Designing a nanobody against a Comamonas DUF1488 protein

The surface this nanobody covers is mostly beta strand, with loops at its edges and a mix of small, hydrophobic and charged side chains. It belongs to a DUF1488 family protein from Comamonas.

The target sequence, which may be one domain of that protein: MDQMDAGATYAMSPRRVVFEYQANNEARSAAISGDALERLTGAKDLAGAQQSLEAYRAHWQEIHGLAATKHDQGQEPVVIRVGDIPAS

The starting nanobody: EVQLVESGGGLVQPGGSLRLSCVGSGRTFNNRFIGWYRQAPGQEPEFLARINVFEVAEYADSVKGRFTISRDLAKSTVYLQMDYLKPEDTAVYYCNAYSSLLKRSAWGQGTQVTVSS

Backbone model:
């Protein structure tokens, strides 16, 4: 059963949150870019690791769902980019 | 069940270099943080370095500038290049595959590194 990755990490160059998610009884690694995270959450200008990780934790279920969908489309490792965020 | 096999340990003189290898399971290994740890007799295990699937590496301060972790996903292998070795680096070196989501580790059997004249 999937869950929020409390051990998710922040990386620079490019800005992103790296996390694990579970699908098909398999733990997988993925990332969400900083600009995708801003679009997903409505946040403007997520500054640094703390705010980015908090945004991930607040929206982890949707982020993990996007990762699973991209994996099923053949991407590995998955990177969620701004174009992957549904229009709001 | 992830299986890991370390290799590349041995005897080396101070100032020398060794490259350790950790070979593991295919897709499961390639989806994990892979880390290197060492343990000298009578001491707690010491974290050295780890690398994720995106090749982002982190290092303990004690080895920054001397050790380099790298990853070849096609070969399901993670390397630890150790340069400028000192007698204090003598230990058994273990690789570890960790899933932060599942909170589970797999460990290799260890490979002995001995640095002495």
């Amino acid at each position: 059963m999937d869950q929020m990755d409390a051990g998710a990490t922040y990386a620079m160059s490019p800005r992103r949150v790296v996390f694990e998610y579970q699908a098909n009884n398999e733990a997988r690694s993925a990332a969400i870019s900083g600009d995708a995270l801003e679009r997903l959450t409505g946040a403007k200008d997520l500054a640094g690791a703390q705010q980015s990780l908090e945004a991930y934790r607040a929206h982890w279920q949707e982020i993990h769902g996007l990762a699973a969908t991209k994996h099923d489309q053949g991407q590995e490792p998955v990177v969620i980019r701004v174009g992957d965020i549904p229009a709001s | 069940e992830v299986q890991l096999v370390e290799s590349g340990g041995g005897l080396v003189q101070p100032g020398g270099s060794l490259r350790l290898s950790c070979v593991g399971s295919g897709r499961t290994f390639n989806n994990r943080f892979i880390g290197w740890y060492r343990q000298a007799p009578g001491q707690e295990p010491e974290f050295l370095a780890r690398i994720n699937v995106f090749e982002v590496a982190e290092y303990a301060d004690s080895v920054k500038g001397r050790f380099t972790i790298s990853r070849d996903l096609a070969k399901s292998t993670v390397y630890l290049q150790m340069d400028y070795l000192k007698p204090e680096d003598t230990a058994v070196y273990y690789c570890n595959a960790y899933s932060s989501l599942l909170k589970r580790s797999a460990w290799g059997q260890g490979t002995q590194v001995t640095v002495s004249s």

Residues are numbered sequentially along each chain, with no antibody numbering scheme. All structures and binding effects here are computed estimates that have not been tested in an experiment. Each mutant is built on and compared with the template, the best design so far, and every replacement is in the binder.

We begin with F54W in CDR2, where Phe54 rests against the target's Val18, Ala30, Ala31, Pro77 and Val79. Basically, F54W pushes predicted binding sharply downward, and the template stays. The mutant cannot be placed reliably on the target. Tryptophan is also aromatic, but its double ring may be too big for this hydrophobic patch.

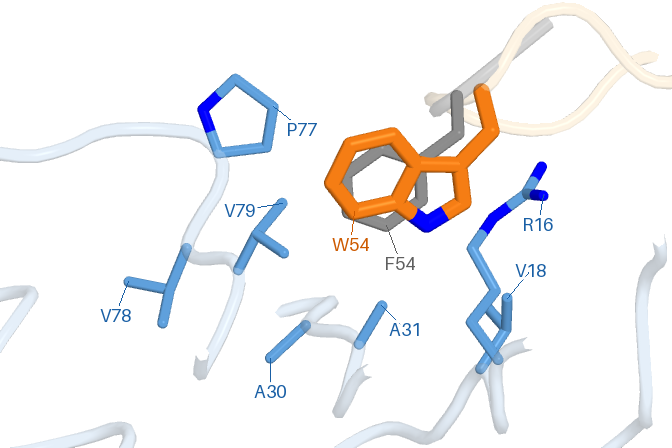
F54W, with the old side chain in gray, the new one in orange and target residues, including Val18, Ala30, Pro77 and Val79, in blue. The close-ups each come from a single predicted structure, whose polar contacts are dashed; the discussion ignores those that don't recur across predictions.

L102R changes a CDR3 leucine that lies against the target's Ala27. The predicted effect of L102R on binding is positive, and this mutant becomes the template. Arg102 hydrogen-bonds to the target's Gln22 and the backbone of its Asn25, while the binder's Leu101 picks up contact with Ala27. The longer side chain probably helps by reaching a loop that leucine leaves unused.

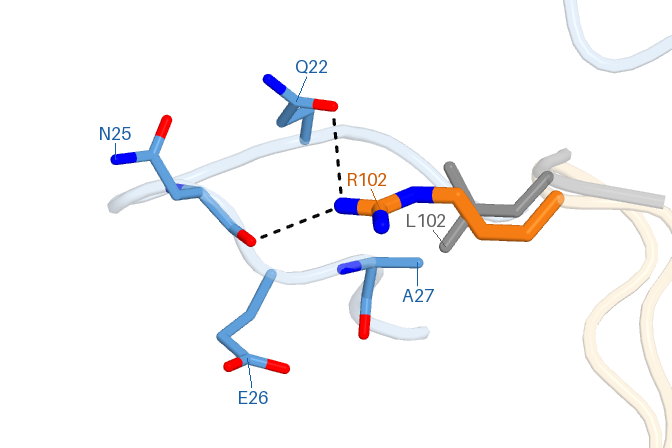
L102R with target residues Gln22, Asn25, Glu26 and Ala27.

F54W comes up again, now alongside Arg102, replacing the same ring on the same hydrophobic patch. This form of the binder is predicted to grip the target much less tightly and is dropped. Again no trustworthy complex emerges, so the change in CDR3 does not seem to make tryptophan any easier to accommodate.

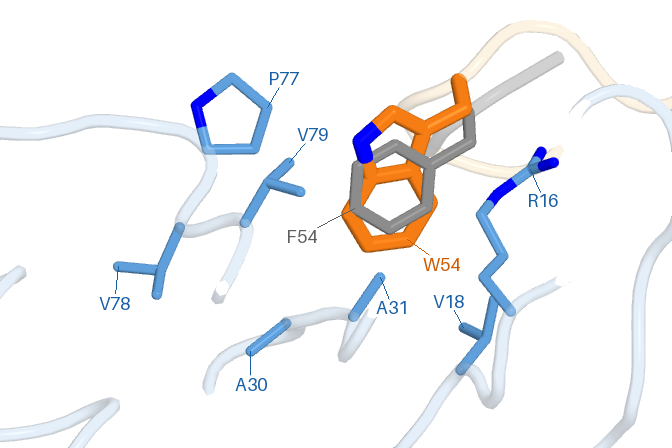
F54W with target residues Val18, Ala30, Ala31, Pro77 and Val79.

T28S+R32L alters CDR1, where Thr28 touches the target's Glu26 and Arg32 hydrogen-bonds to the backbone of its Ala27. Introducing the pair decreases predicted affinity, so neither is kept. Ser28 has no lasting contact, Leu32 only grazes the target's Glu20, and the binder's Asn31 loses a hydrogen bond to the backbone of target Ser29. Leucine's side chain cannot donate a hydrogen bond and serine lacks threonine's methyl group, so either could be responsible.

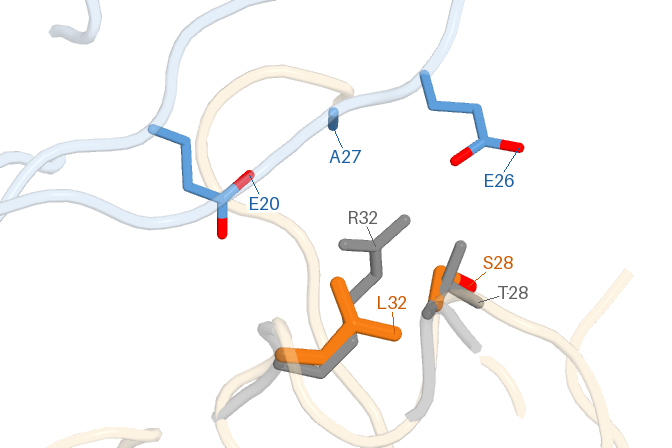
T28S+R32L with target residues Glu20, Glu26 and Ala27.

S100Y replaces a CDR3 serine that hydrogen-bonds to the target's Asp5, touches its Gly7 and bonds through the backbone to its Glu20. Basically, S100Y drives modeled binding steeply downward, leaving the template as it is. No dependable binding position is found. Tyrosine keeps a hydroxyl, but at the end of a ring that likely does not fit so close to the target.

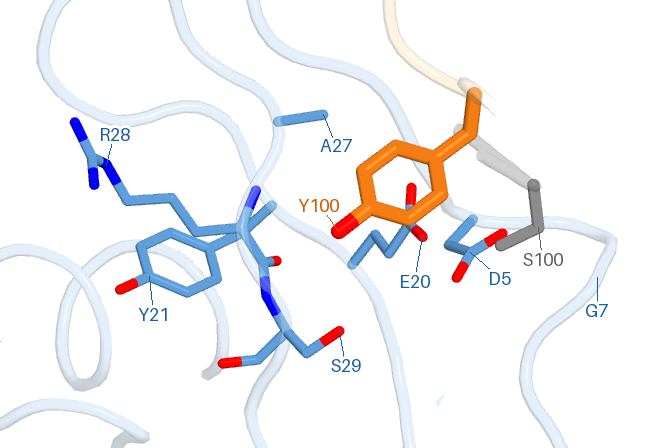
S100Y laid onto the template's pose, with target residues Asp5, Gly7 and Glu20.

L101I swaps a leucine for its isomer. Leu101 nestles among the target's Gln3, Asp5, Glu20, Tyr21, Gln22 and Ala27, and its backbone hydrogen-bonds to Gln3 and Glu20. The computed effect on binding is negative, and leucine stays. Ile101 keeps the backbone bonds but loses touch with Asp5, Gln22 and Ala27. The binder's Arg32 also gives up its bond to Ala27, although Arg102 gains contact with target Glu26. Isoleucine branches closer to the backbone, which seems to fill this site less well.

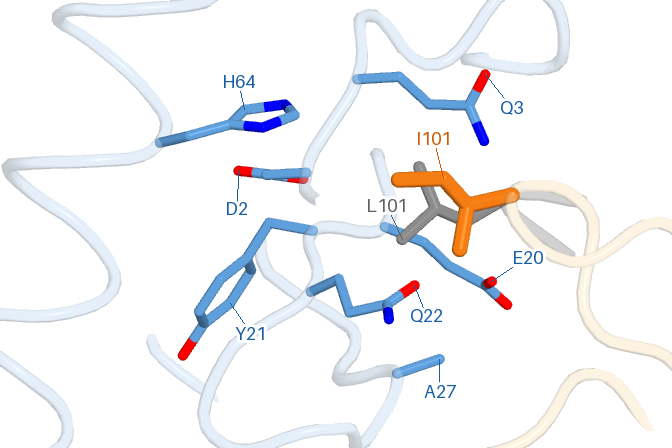
L101I with target residues Gln3, Glu20, Tyr21, Gln22 and Ala27.

N31D changes a CDR1 asparagine that lies along the target's Arg28 and hydrogen-bonds with its Ser29 and Glu76. The N31D form is predicted to grip the target much more tightly and becomes the template. Asp31 gives up Glu76, keeps the Ser29 bonds and forms a salt bridge with Arg28. Next door, the binder's Arg32 gains a salt bridge to target Glu20 and settles against Ala27. Aspartate has nearly the shape of asparagine, so the likely benefit is complementary charge with little disturbance to the fit.

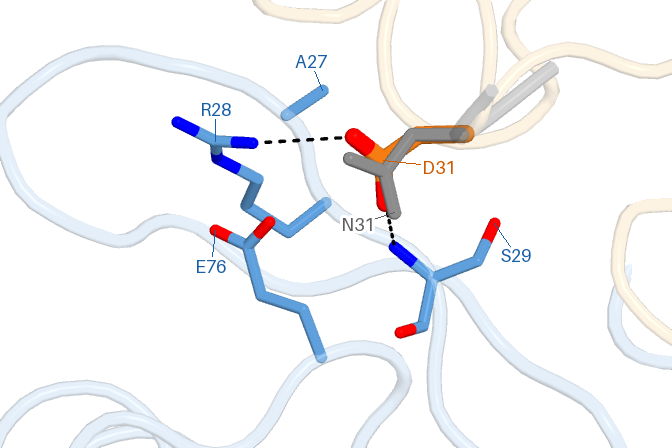
N31D with target residues Ala27, Arg28, Ser29 and Glu76.

R27F removes a CDR1 arginine that forms a salt bridge with the target's Glu26 but also sits near the like charge of its Arg28. Introducing R27F greatly decreases predicted affinity, and it is discarded. Phe27 still touches Glu26 but cannot pair with its charge, and the binder's Arg32 loses its new Glu20 bridge and Ala27 packing. These losses apparently outweigh any relief from repulsion.

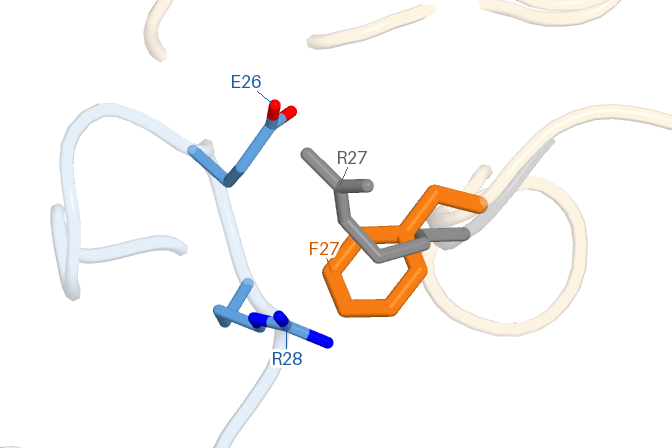
R27F with target residues Glu26 and Arg28.

V53A+V56I changes CDR2 on both sides of Phe54. Val53 leans on the target's Ser29 and Pro77, while Val56 just brushes its Ala11 and Arg16. Basically, the pair pushes predicted binding upward, and both replacements join the template. Ala53 keeps only faint contact with Ser29, and Ile56 extends its light touch to target Val18. The binder's Asp31 trades one hydrogen bond with Ser29 for packing against it. These contacts do not clearly explain the gain, and neither replacement can be credited alone.

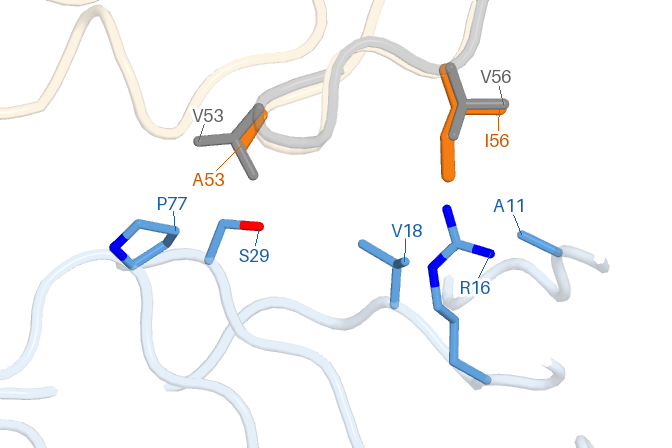
V53A+V56I with target residues Ala11, Arg16, Val18, Ser29 and Pro77.

S99R replaces a CDR3 serine that hydrogen-bonds to the target's Glu20. The predicted effect on binding is strongly negative, so Ser99 remains. Modeling yields no convincing complex. An arginine near a glutamate looks attractive, but there may be room only for a short side chain, and the binder's Arg32 already pairs with that charge.

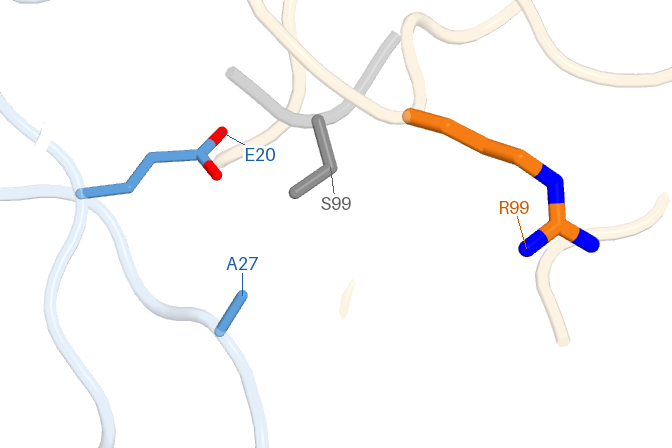
S99R laid onto the template's pose, with target residues Glu20 and Ala27.

Y98F+L101S takes the hydroxyl off Tyr98, which only skims the target's Glu20, and shortens Leu101 in its niche around target Gln3 and Tyr21. This form is expected to grip the target far less tightly and is set aside. Its position on the target is uncertain. Losing leucine's extensive packing is a plausible cause, though Y98F is never tested alone.

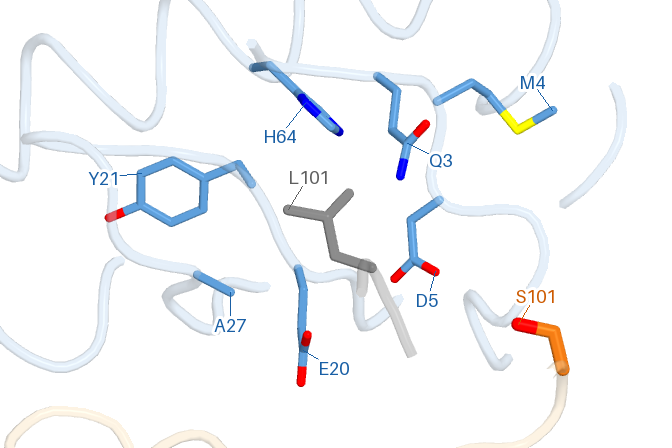
L101S laid onto the template's pose, with target residues Gln3, Asp5, Glu20 and Tyr21.

F33I+S100T changes Phe33 in CDR1, marginally in contact with the target's Thr9, and Ser100, the partner of its Asp5, Gly7 and Glu20. Introducing the pair increases predicted affinity, and both are carried forward. Ile33 makes no persistent contact, and Thr100 repeats serine's interactions. The contacts leave the gain unexplained, but threonine does preserve a small hydroxyl-bearing side chain where tyrosine is not tolerated.

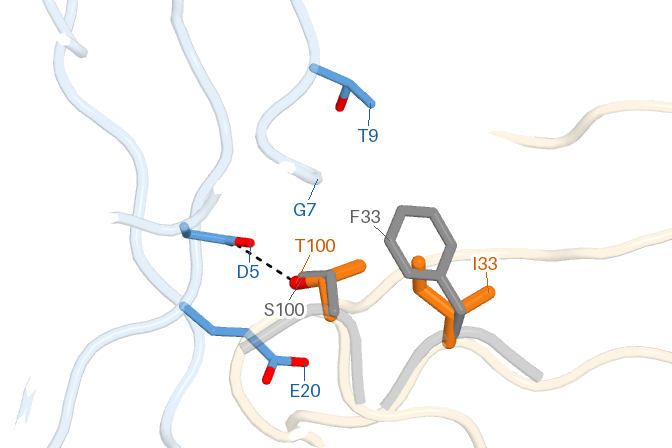
F33I+S100T with target residues Asp5, Gly7, Thr9 and Glu20.

L101V puts a smaller hydrophobic residue in place of the leucine that spans the target's Gln3 to Ala27 niche. Basically, L101V sends predicted binding far downward, and the template holds. The mutant finds no reliable placement. Valine branches early like isoleucine and is shorter still, which suggests that the site needs leucine's reach and shape as well as its hydrophobicity.

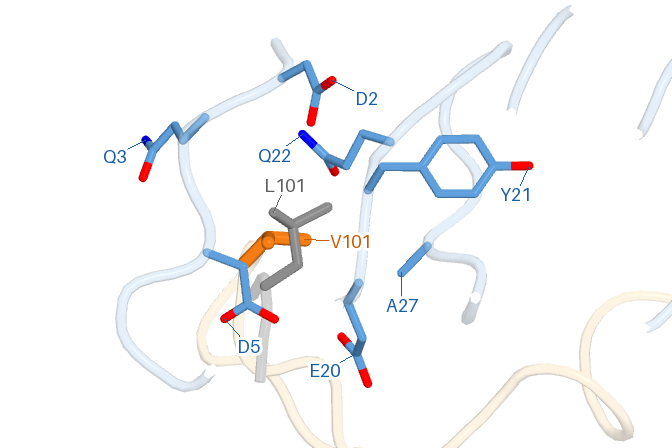
L101V with target residues Gln3, Asp5, Glu20, Tyr21, Gln22 and Ala27.

D31H+R32V replaces the CDR1 neighbors that form salt bridges with the target's Arg28 and Glu20, respectively. The modeled effect on binding is negative, and the pair is not adopted. His31 still touches Arg28 and Ser29 and hydrogen-bonds to target Glu76, but Val32 hardly reaches Glu20. The binder's Thr100 gains a bond to Glu20, while its Thr28 and Leu101 each lose some packing. The new hydrogen bonds probably cannot make up for the missing charge pairs.

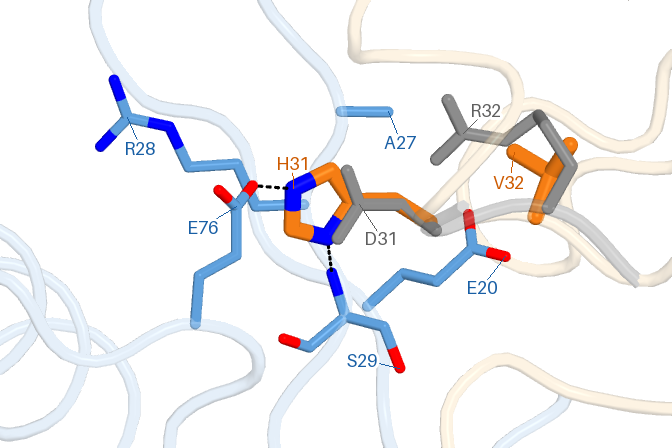
D31H+R32V with target residues Glu20, Ala27, Arg28, Ser29 and Glu76.

R27Q+T100Y changes the binder's salt bridge partner for target Glu26 and its hydrogen bond partner for target Asp5. This form is predicted to grip the target much less tightly, so the template is unchanged. The binder shifts, with Gln27 making no stable contact and Tyr100 landing on the target's Gln22 and Ala27. Its Asp31 loses the Arg28 bridge and ends up near the like charge of target Glu76. Both positions have fared badly when changed singly, so either replacement may contribute.

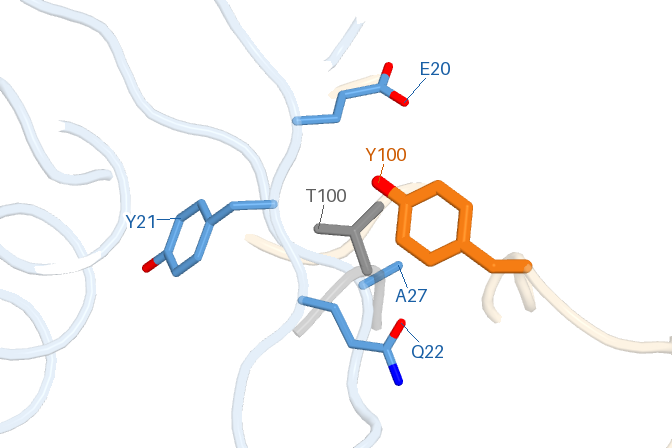
T100Y, with the old binder laid onto the new pose and target residues Glu20, Tyr21, Gln22 and Ala27.

R102W replaces the arginine that hydrogen-bonds to the target's Gln22 and Asn25 and touches its Ala27. Introducing R102W leaves predicted affinity about the same, and Arg102 is retained. Trp102 loses the hydrogen bonds but lies across target Asn25, Glu26 and Ala27. Broad packing seems to substitute for polar contacts, so reaching this loop may matter more than charge.

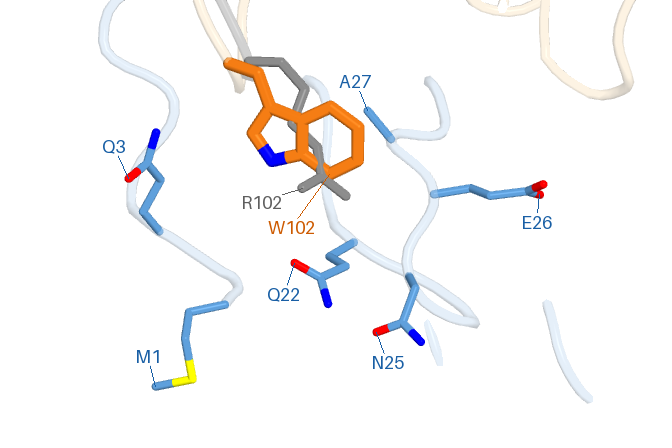
R102W with target residues Gln22, Asn25, Glu26 and Ala27.

S99L puts a hydrophobic side chain where Ser99 hydrogen-bonds to the target's Glu20. Basically, S99L pushes predicted binding a long way downward, and it is not kept. The binder moves, bringing Leu99 against target Asn25 with backbone bonds to Glu26 and Ala27, while the binder's Arg27 loses its salt bridge. Leucine and arginine differ in chemistry but both outsize serine, which points to limited room beside Glu20.

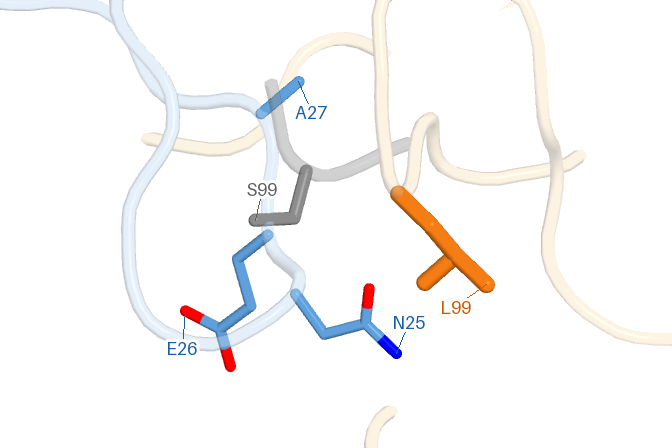
S99L, with the old binder laid onto the new pose and target residues Asn25, Glu26 and Ala27.

I56W+L101Q enlarges Ile56, lightly in touch with the target's Ala11, Arg16 and Val18, and puts a polar residue in Leu101's niche beside target Tyr21. The predicted effect on binding is strongly negative, and the template stands. No credible pose results. Another loss on replacing Leu101 fits the earlier pattern, but the bulk of Trp56 could also be at fault.

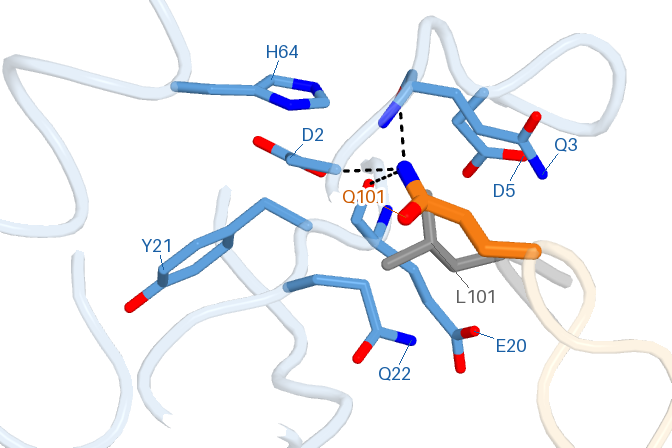
L101Q with target residues Gln3, Asp5, Glu20, Tyr21 and Gln22.

The best design overall carries N31D+F33I+V53A+V56I+S100T+L102R. It is predicted to bind far better than the starting nanobody, and its interface is modeled with confidence.

Its sequence: EVQLVESGGGLVQPGGSLRLSCVGSGRTFNDRIIGWYRQAPGQEPEFLARINAFEIAEYADSVKGRFTISRDLAKSTVYLQMDYLKPEDTAVYYCNAYSTLRKRSAWGQGTQVTVSS

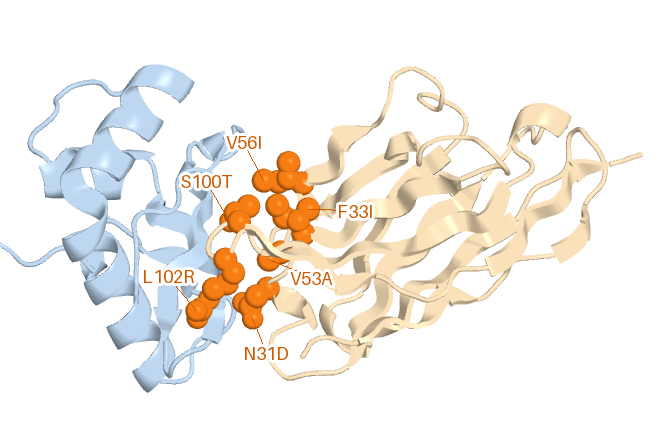
The whole final complex, with the target in pale blue, the binder in pale orange and side chains that differ from the start as orange spheres.

For this target, the predictions favor a close fit from CDR2 and CDR3 and matched charges from CDR1. Binder position 54 suits phenylalanine on the hydrophobic patch around target Val18 and Val79. Position 101 suits leucine among target Gln3, Glu20 and Tyr21. Positions 99 and 100 prefer small hydroxyl side chains, serine at 99 for target Glu20 and threonine or serine at 100 for target Asp5. Position 102 accepts a large residue, arginine or tryptophan, that reaches the target's Asn25 loop.

In CDR1, the models favor aspartate at 31 facing target Arg28, arginine at 27 facing target Glu26, and arginine at 32 facing target Glu20, though position 32 is only ever changed in pairs. Ala53 with Ile56, and Ile33 with Thr100, are likewise supported only as pairs. The predictions argue against tryptophan at 54, bulky side chains at 99 or 100, shorter or early-branching ones at 101, and giving up the CDR1 salt bridges.